Designing a nanobody against a Halorubellus protein

The surface the binder covers is a patch of helices and connecting loops on the Halobacterial output domain-containing protein from Halorubellus, with both charged and nonpolar side chains. The binder is a nanobody, whose variable loops are CDR1, CDR2 and CDR3.

Target, possibly one domain of the protein: MNAPSFEPTFDADDGRYHLECSWDGRDQPGLVVIQAVADVLGRDPLDLEPLQATVDVDALTKLLTRHETPSLLVTFEYADATVTIDRSGSVTIDPD

Starting nanobody: EVQLVESGGGLVQAGGSLRLSCVASGIAVDRTSLAWYRQPPGNERDWVATIQRDRTYYADSVKGRFTVSRDNAKNTLYLQMNSLEPEDTATYYCWDEFRQIWGQGTLVTVSS

Modelled complex:
């Protein structure tokens, strides 16, 4: 069984971490955010605050998968990072 | 496989108390982030409470009235609901954040 990889790549030009996902596949936005932020911060996901206490994950998923507008960008703070996520599958993580 | 099964819902008068249970199988309740949600009739599903490790989190609307807890030996999540109000009437769901899995729900009706 192959597990998906949510390992963001550091971009020295913008000082941020980037990851590409597919929302119409097996990638769940909430799980991606939790695991990617934990990886960037070098922390156990169980040690992060729950994402649901910060953002409505069900609403986020619906925004990313069910709307007609092709250009949608959502930015929010989670744990010690700023997360930017869009409908194309681009995830950007900027640690504090 | 992972399953979450809620129980303990029912009819209660305003001011009363209920305790909901969510029995997990296929996961250990202390190795994930578990939450309670509720969906009032005809409305959207709202977050109620979360337990993760030793930490608990509550929606403002339930703080001081509801307590989330777990029993690791029984692999069960609990929601103790006190000082119930008619606005607490909803189907209550257990949710596993890491696996994105919902239970079937248990109905709580609070009569005035």
């Amino acid at each position: 069984m192959n597990a998906p990889s949510f390992e963001p790549t550091f971009d020295a030009d913008d000082g941020r971490y980037h990851l590409e996902c597919s929302w119409d596949g097996r990638d769940q936005p909430g799980l991606v955010v939790i695991q990617a932020v934990a990886d960037v911060l070098g922390r156990d996901p169980l040690d992060l605050e729950p994402l649901q206490a910060t953002v409505d994950v069900d609403a986020l998923t619906k925004l990313l998968t069910r709307h007609e507008t092709p250009s949608l960008l959502v930015t929010f703070e989670y744990a010690d990072a700023t997360v930017t996520i869009d409908r194309s599958g681009s995830v950007t993580i900027d640690p504090d | 496989e992972v399953q979450l099964v809620e129980s303990g819902g029912g009819l209660v008068q305003a001011g009363g108390s209920l305790r909901l249970s969510c029995v997990a199988s296929g996961i250990a309740v202390d190795r994930t982030s578990l939450a309670w949600y509720r969906q009032p009739p005809g409305n959207e599903r709202d977050w109620v409470a979360t337990i993760q490790r030793d930490r608990t989190y509550y929606a403002d609307s339930v703080k001081g009235r509801f307590t989330v807890s777990r029993d690791n030996a029984k692999n069960t999540l609990y929601l103790q609901m006190n000082s119930l109000e008619p606005e607490d009437t909803a189907t209550y769901y257990c949710w596993d954040e890491f696996r994105q899995i919902w239970g079937q729900g248990t109905l709580v009706t609070v009569s005035s």

All structures and effects described here come from computer prediction, and none is measured. Numbering runs sequentially along each chain rather than following an antibody scheme. Each step changes the best design so far and is compared with it. Residues belong to the binder unless marked as the target's.

Problem: The starting nanobody has no reliable placement on the target. What does A28S/V29S in CDR1 do?

Solution: Predicted binding is far stronger, and the pair is kept. The nanobody now settles into a defined position, yet neither serine steadily touches the target. Contacts do not explain the gain; replacing two nonpolar side chains with polar ones may act through the loop's shape.

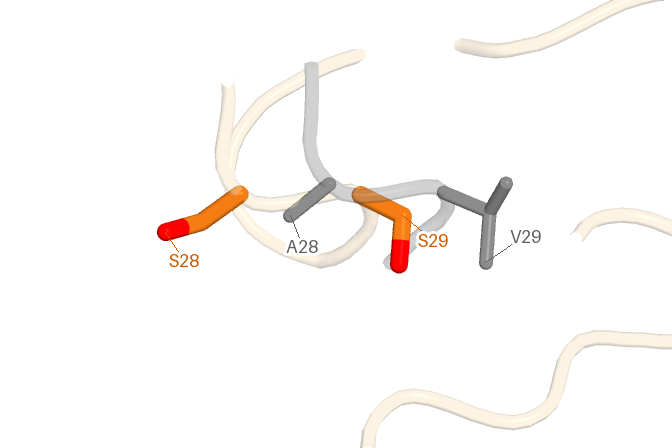
A28S/V29S, with no target residue close enough to draw; close-ups show old side chains in gray, new ones in orange and target residues in blue. Throughout, dashed lines are the polar contacts of just the one model drawn; the text counts only contacts that most of the models share.

Problem: What follows from R53Y in CDR2 together with F98V in CDR3?

Solution: The pair is predicted to impair binding greatly and is dropped. Arg53 forms salt bridges with target Asp44 and Asp47 and rests against target Leu46, while Phe98 lies on target Pro45 and Leu46. Tyrosine lacks the charge and valine the reach, so either could explain why the variant has no dependable placement.

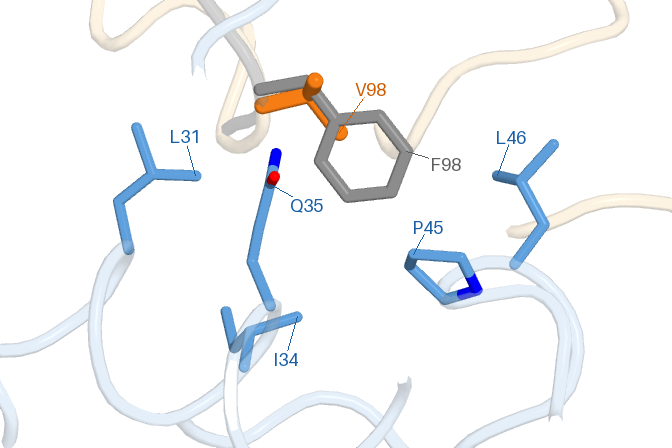
F98V with target Leu31, Ile34, Pro45 and Leu46.

Problem: How does R53H/R55G, within CDR2, fare?

Solution: Predicted binding is much weaker, with no clear docking position, so both arginines stay. Histidine, shorter and mostly uncharged, probably cannot replace the Arg53 salt bridges. Glycine has no side chain to stand in for Arg55, which hydrogen-bonds to the backbone of target Leu46.

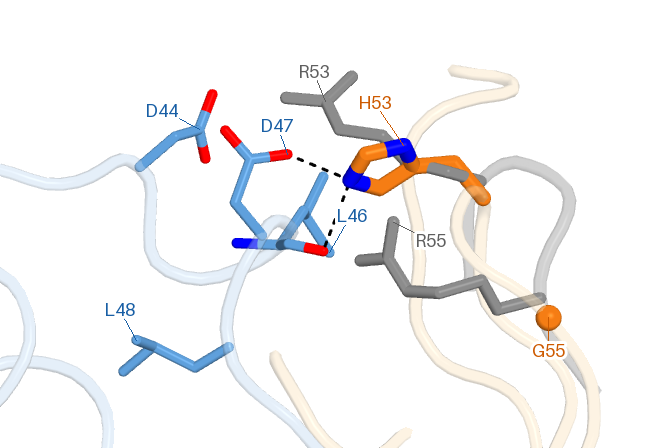
R53H/R55G with target Asp44, Leu46, Asp47 and Leu48.

Problem: What about T32L/Q52F, which makes CDR1 and CDR2 more hydrophobic?

Solution: This is predicted to impair binding severely and is discarded. Thr32 only grazes target Leu46, but Gln52 hydrogen-bonds to the backbone of target Leu46 and Leu48. A phenyl ring cannot make those bonds, which may be why the placement becomes uncertain, though the leucine could contribute.

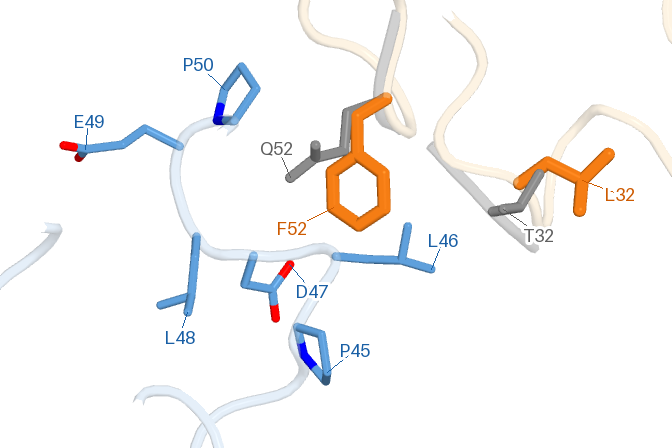
T32L/Q52F with target residues Pro45 through Pro50.

Problem: What happens when Y57W enlarges an aromatic ring in CDR2?

Solution: The change is predicted to improve binding and is carried forward. Tyr57 sits against target Pro50, whereas Trp57 covers target Glu49 as well. A broader, less polar face plausibly suits the proline ring and the carbon stem of the glutamate.

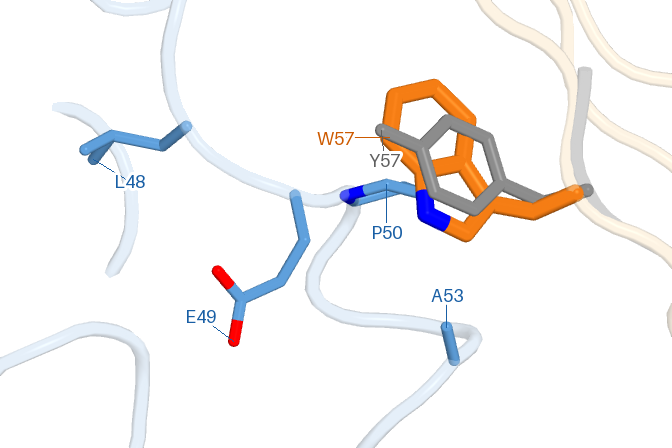
Y57W with target Leu48, Glu49, Pro50 and Ala53.

Problem: Does removing a CDR1 charge with D30S matter?

Solution: Predicted binding is about the same, and Asp30 stays. It merely brushes target Leu46, and serine makes no lasting contact, so little seems to be at stake.

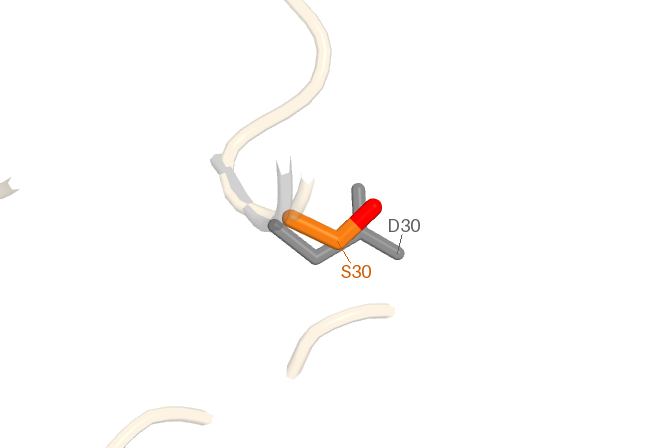
D30S, with no target residue near enough to draw.

Problem: What is the effect of lengthening a CDR2 acid with D54E?

Solution: Predicted binding hardly moves, and the change is not adopted. Both side chains carry the same charge, and neither consistently reaches the target.

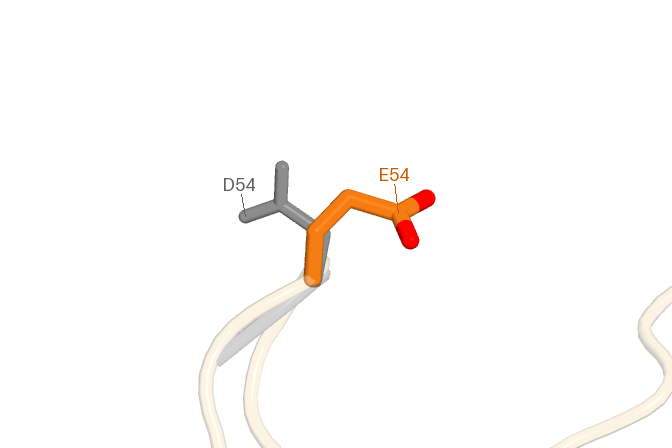
D54E, with no target residue in drawing range.

Problem: And D54E/R99A, which also trims a CDR3 side chain?

Solution: The pair leaves predicted binding essentially unchanged and is set aside. Glu54 again has no steady partner, and alanine gives up only the faint touch of Arg99 on target Asn2. This arginine appears dispensable.

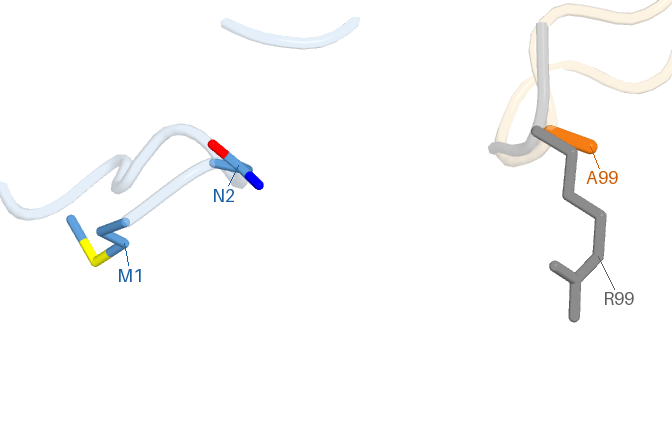
R99A with target Met1 and Asn2.

Problem: How does W57V, putting a small branched side chain in CDR2, compare?

Solution: Predicted binding is similar, so Trp57 remains. Valine keeps target Pro50 and trades target Glu49 for target Ala53. Elsewhere, Gln52 and Arg55 gain hydrogen bonds to the backbone of target Pro45 and Leu48 respectively, and Arg55 leans on target Glu49. Trp47 leaves target Ala53, Thr50 leaves target Pro50, and Arg53 loses its bridge to target Asp44. These exchanges may cancel out, and they suggest that nonpolar character counts for more than size at position 57.

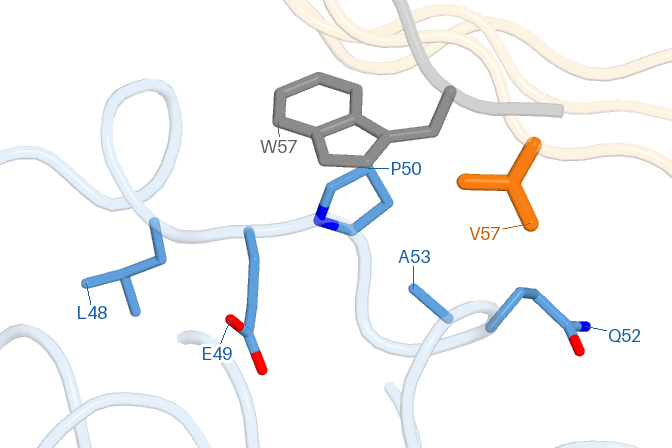
W57V with target Glu49, Pro50, Gln52 and Ala53.

Problem: What comes of W57N in CDR2 with R99F in CDR3?

Solution: Predicted binding is far weaker, and the pair is dropped. No trustworthy placement emerges. Polar asparagine may poorly replace tryptophan against target Glu49 and Pro50, but a ring in place of Arg99, which skims target Asn2, could also interfere.

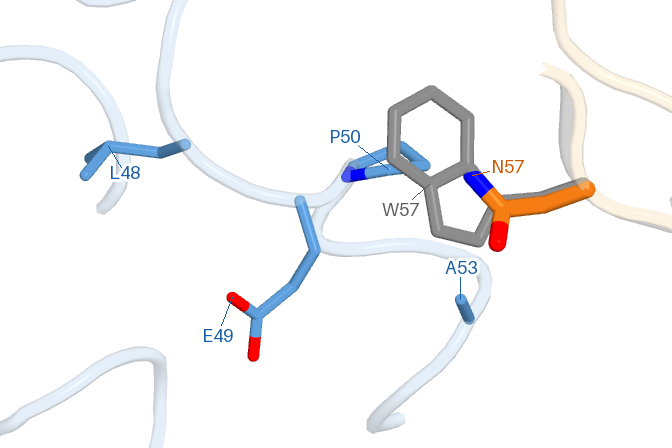
W57N with target Leu48, Glu49, Pro50 and Ala53.

Problem: What does Q52W in CDR2 do on its own?

Solution: It is predicted to impair binding greatly, so Gln52 stays. Tryptophan lies against target Leu48, Glu49 and Pro50, giving up the glutamine's backbone hydrogen bonds and its packing on target Leu46. The nanobody shifts: Arg31 pairs with target Asp47, Ser33 meets target Pro50, and Tyr37 hydrogen-bonds to target Asp56. Meanwhile Trp47, Thr50 and Arg53 lose target Ala53, Pro50 and Asp44 respectively. The site seems to favor a slim polar group over bulk.

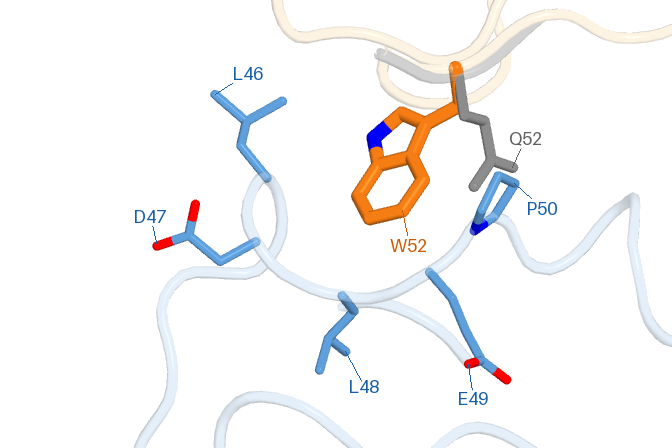
Q52W with target residues Leu46 through Pro50.

Problem: How does R55G/F98S, shrinking side chains in CDR2 and CDR3, turn out?

Solution: Much weaker binding is predicted, with no settled position, and the pair is discarded. Arg55 now only brushes target Asp47, so losing Phe98 from target Pro45 and Leu46 is the likelier cause. Glycine might also loosen CDR2.

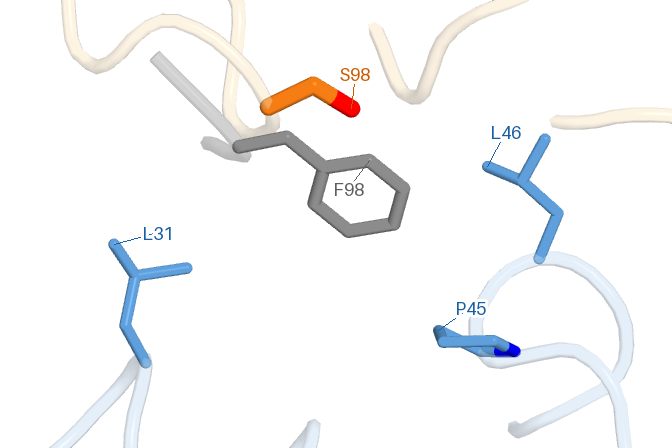
F98S with target Leu31, Pro45 and Leu46.

Problem: What if W95L/F98V swaps CDR3 aromatics for aliphatic side chains?

Solution: Predicted binding weakens sharply, and neither change is kept. The docking position becomes unreliable. Valine may be too short to replace Phe98 on target Pro45 and Leu46. Trp95 scarcely meets target Gln52, though it could support the nanobody's own structure.

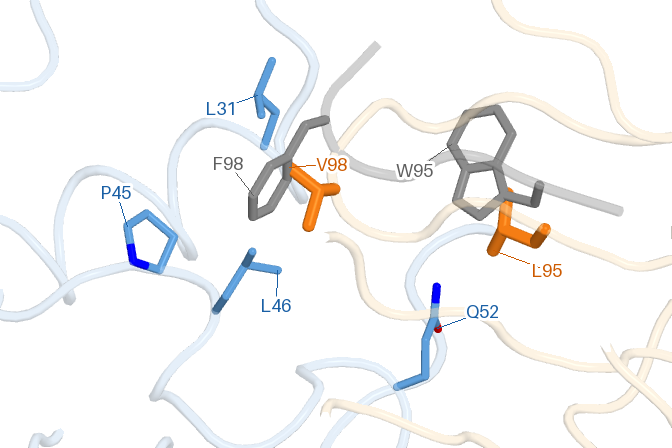
W95L/F98V with target Leu31, Pro45, Leu46 and Gln52.

Problem: Where does R53S/W57Y in CDR2 lead?

Solution: It is predicted to impair binding heavily and is dropped. Tyrosine in place of Trp57, which covers target Glu49 and Pro50, allowed a defined placement earlier, yet this variant has none. That points toward serine's inability to bridge to target Asp44 and Asp47.

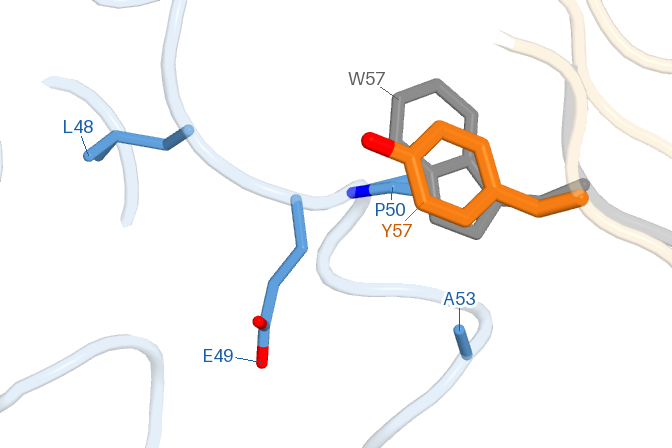
W57Y with target Leu48, Glu49, Pro50 and Ala53.

Problem: What results from T32S in CDR1 with T56P in CDR2?

Solution: Predicted binding is stronger, and both changes are kept. Ser32 grazes target Leu46 just as threonine does, and position 56 has no steady target contact before or after. Contacts leave the gain unexplained. Proline may stiffen CDR2, but neither change is tested alone.

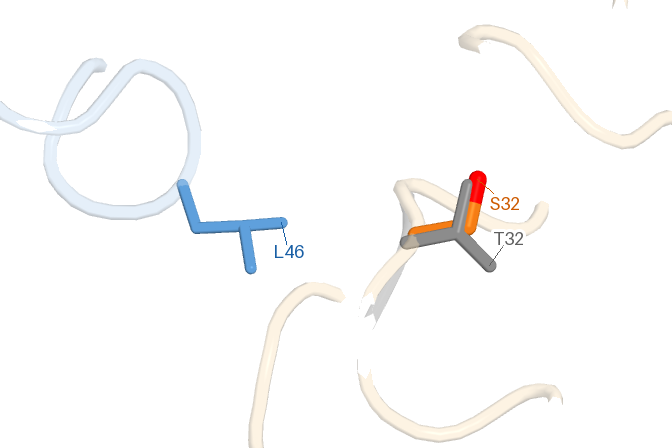
T32S with target Leu46.

Problem: What does T50F in CDR2 do alongside F98D in CDR3?

Solution: The pair is predicted to impair binding greatly and is discarded, with no convincing placement left. Phenylalanine may crowd the spot where Thr50 meets target Pro50, while aspartate brings a charge to nonpolar target Pro45 and Leu46, where Phe98 rests.

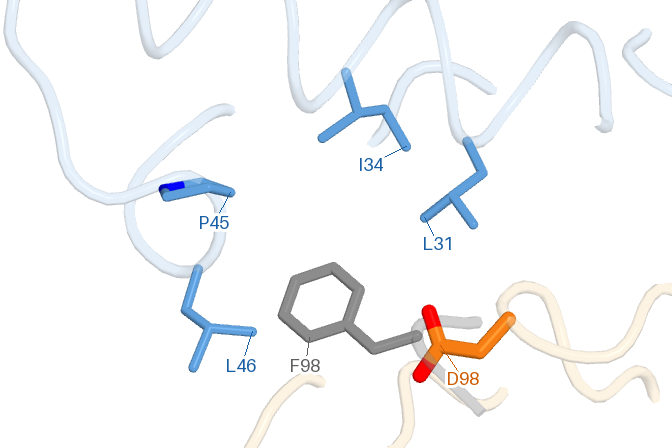
F98D with target Leu31, Ile34, Pro45 and Leu46.

Problem: How does R31N, removing a positive charge from CDR1, compare?

Solution: Predicted binding stays about level, and Arg31 is retained. Both residues touch target Leu46 only lightly, so the charge seems to add little.

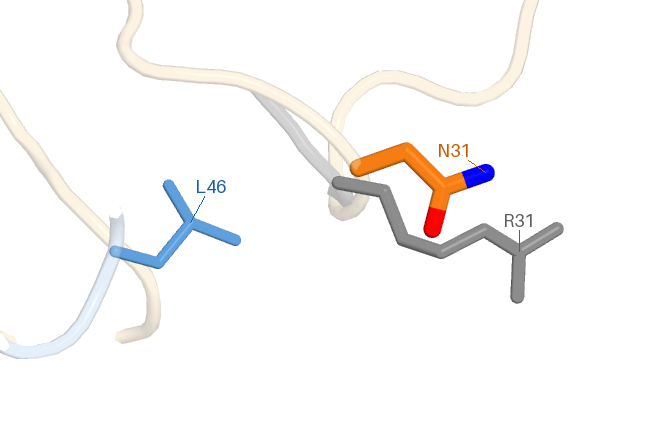
R31N with target Leu46.

The best design overall carries A28S/V29S/T32S/T56P/Y57W. Its predicted binding is far stronger than at the start, and its interface is modelled with confidence.

Final nanobody: EVQLVESGGGLVQAGGSLRLSCVASGISSDRSSLAWYRQPPGNERDWVATIQRDRPWYADSVKGRFTVSRDNAKNTLYLQMNSLEPEDTATYYCWDEFRQIWGQGTLVTVSS

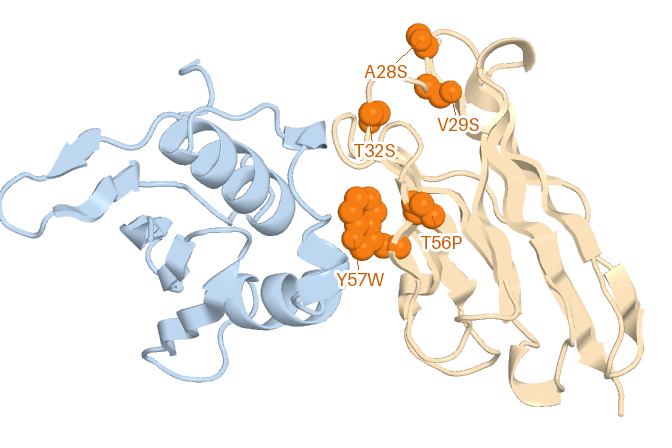
The final complex, with the target pale blue, the binder pale orange and side chains that differ from the start as orange spheres.

The predictions favor a binder that grips the target from Asp44 to Pro50. In CDR2, that means slim, polar Gln52 for the backbone of target Leu46 and Leu48, positive Arg53 for target Asp44 and Asp47, and small Thr50 beside nonpolar tryptophan or valine at 57 for target Pro50. In CDR3, aromatic Phe98 covers target Pro45 and Leu46. Thr50, Arg53 and Phe98 are only changed in pairs, so their individual importance is inferred.

Untested contacts complete the modelled interface. Framework Glu44 and Arg45 form salt bridges with target Lys62 and Asp58 respectively, and Trp47 lies on target Gln52 and Ala53. Tyr37 and Glu97 hydrogen-bond to target Gln52, Glu97 also rests on target Ile34, and Gln100 meets target Gln28 and Leu31.

Away from the main contacts, the predictions favor keeping Ser28 with Ser29 and Ser32 with Pro56, and they tolerate the changes at 30, 31 and 54, and alanine at 99. They argue against a bulky ring at 52 and, less directly, against losing the charge at 53 or putting a small or charged side chain at 98.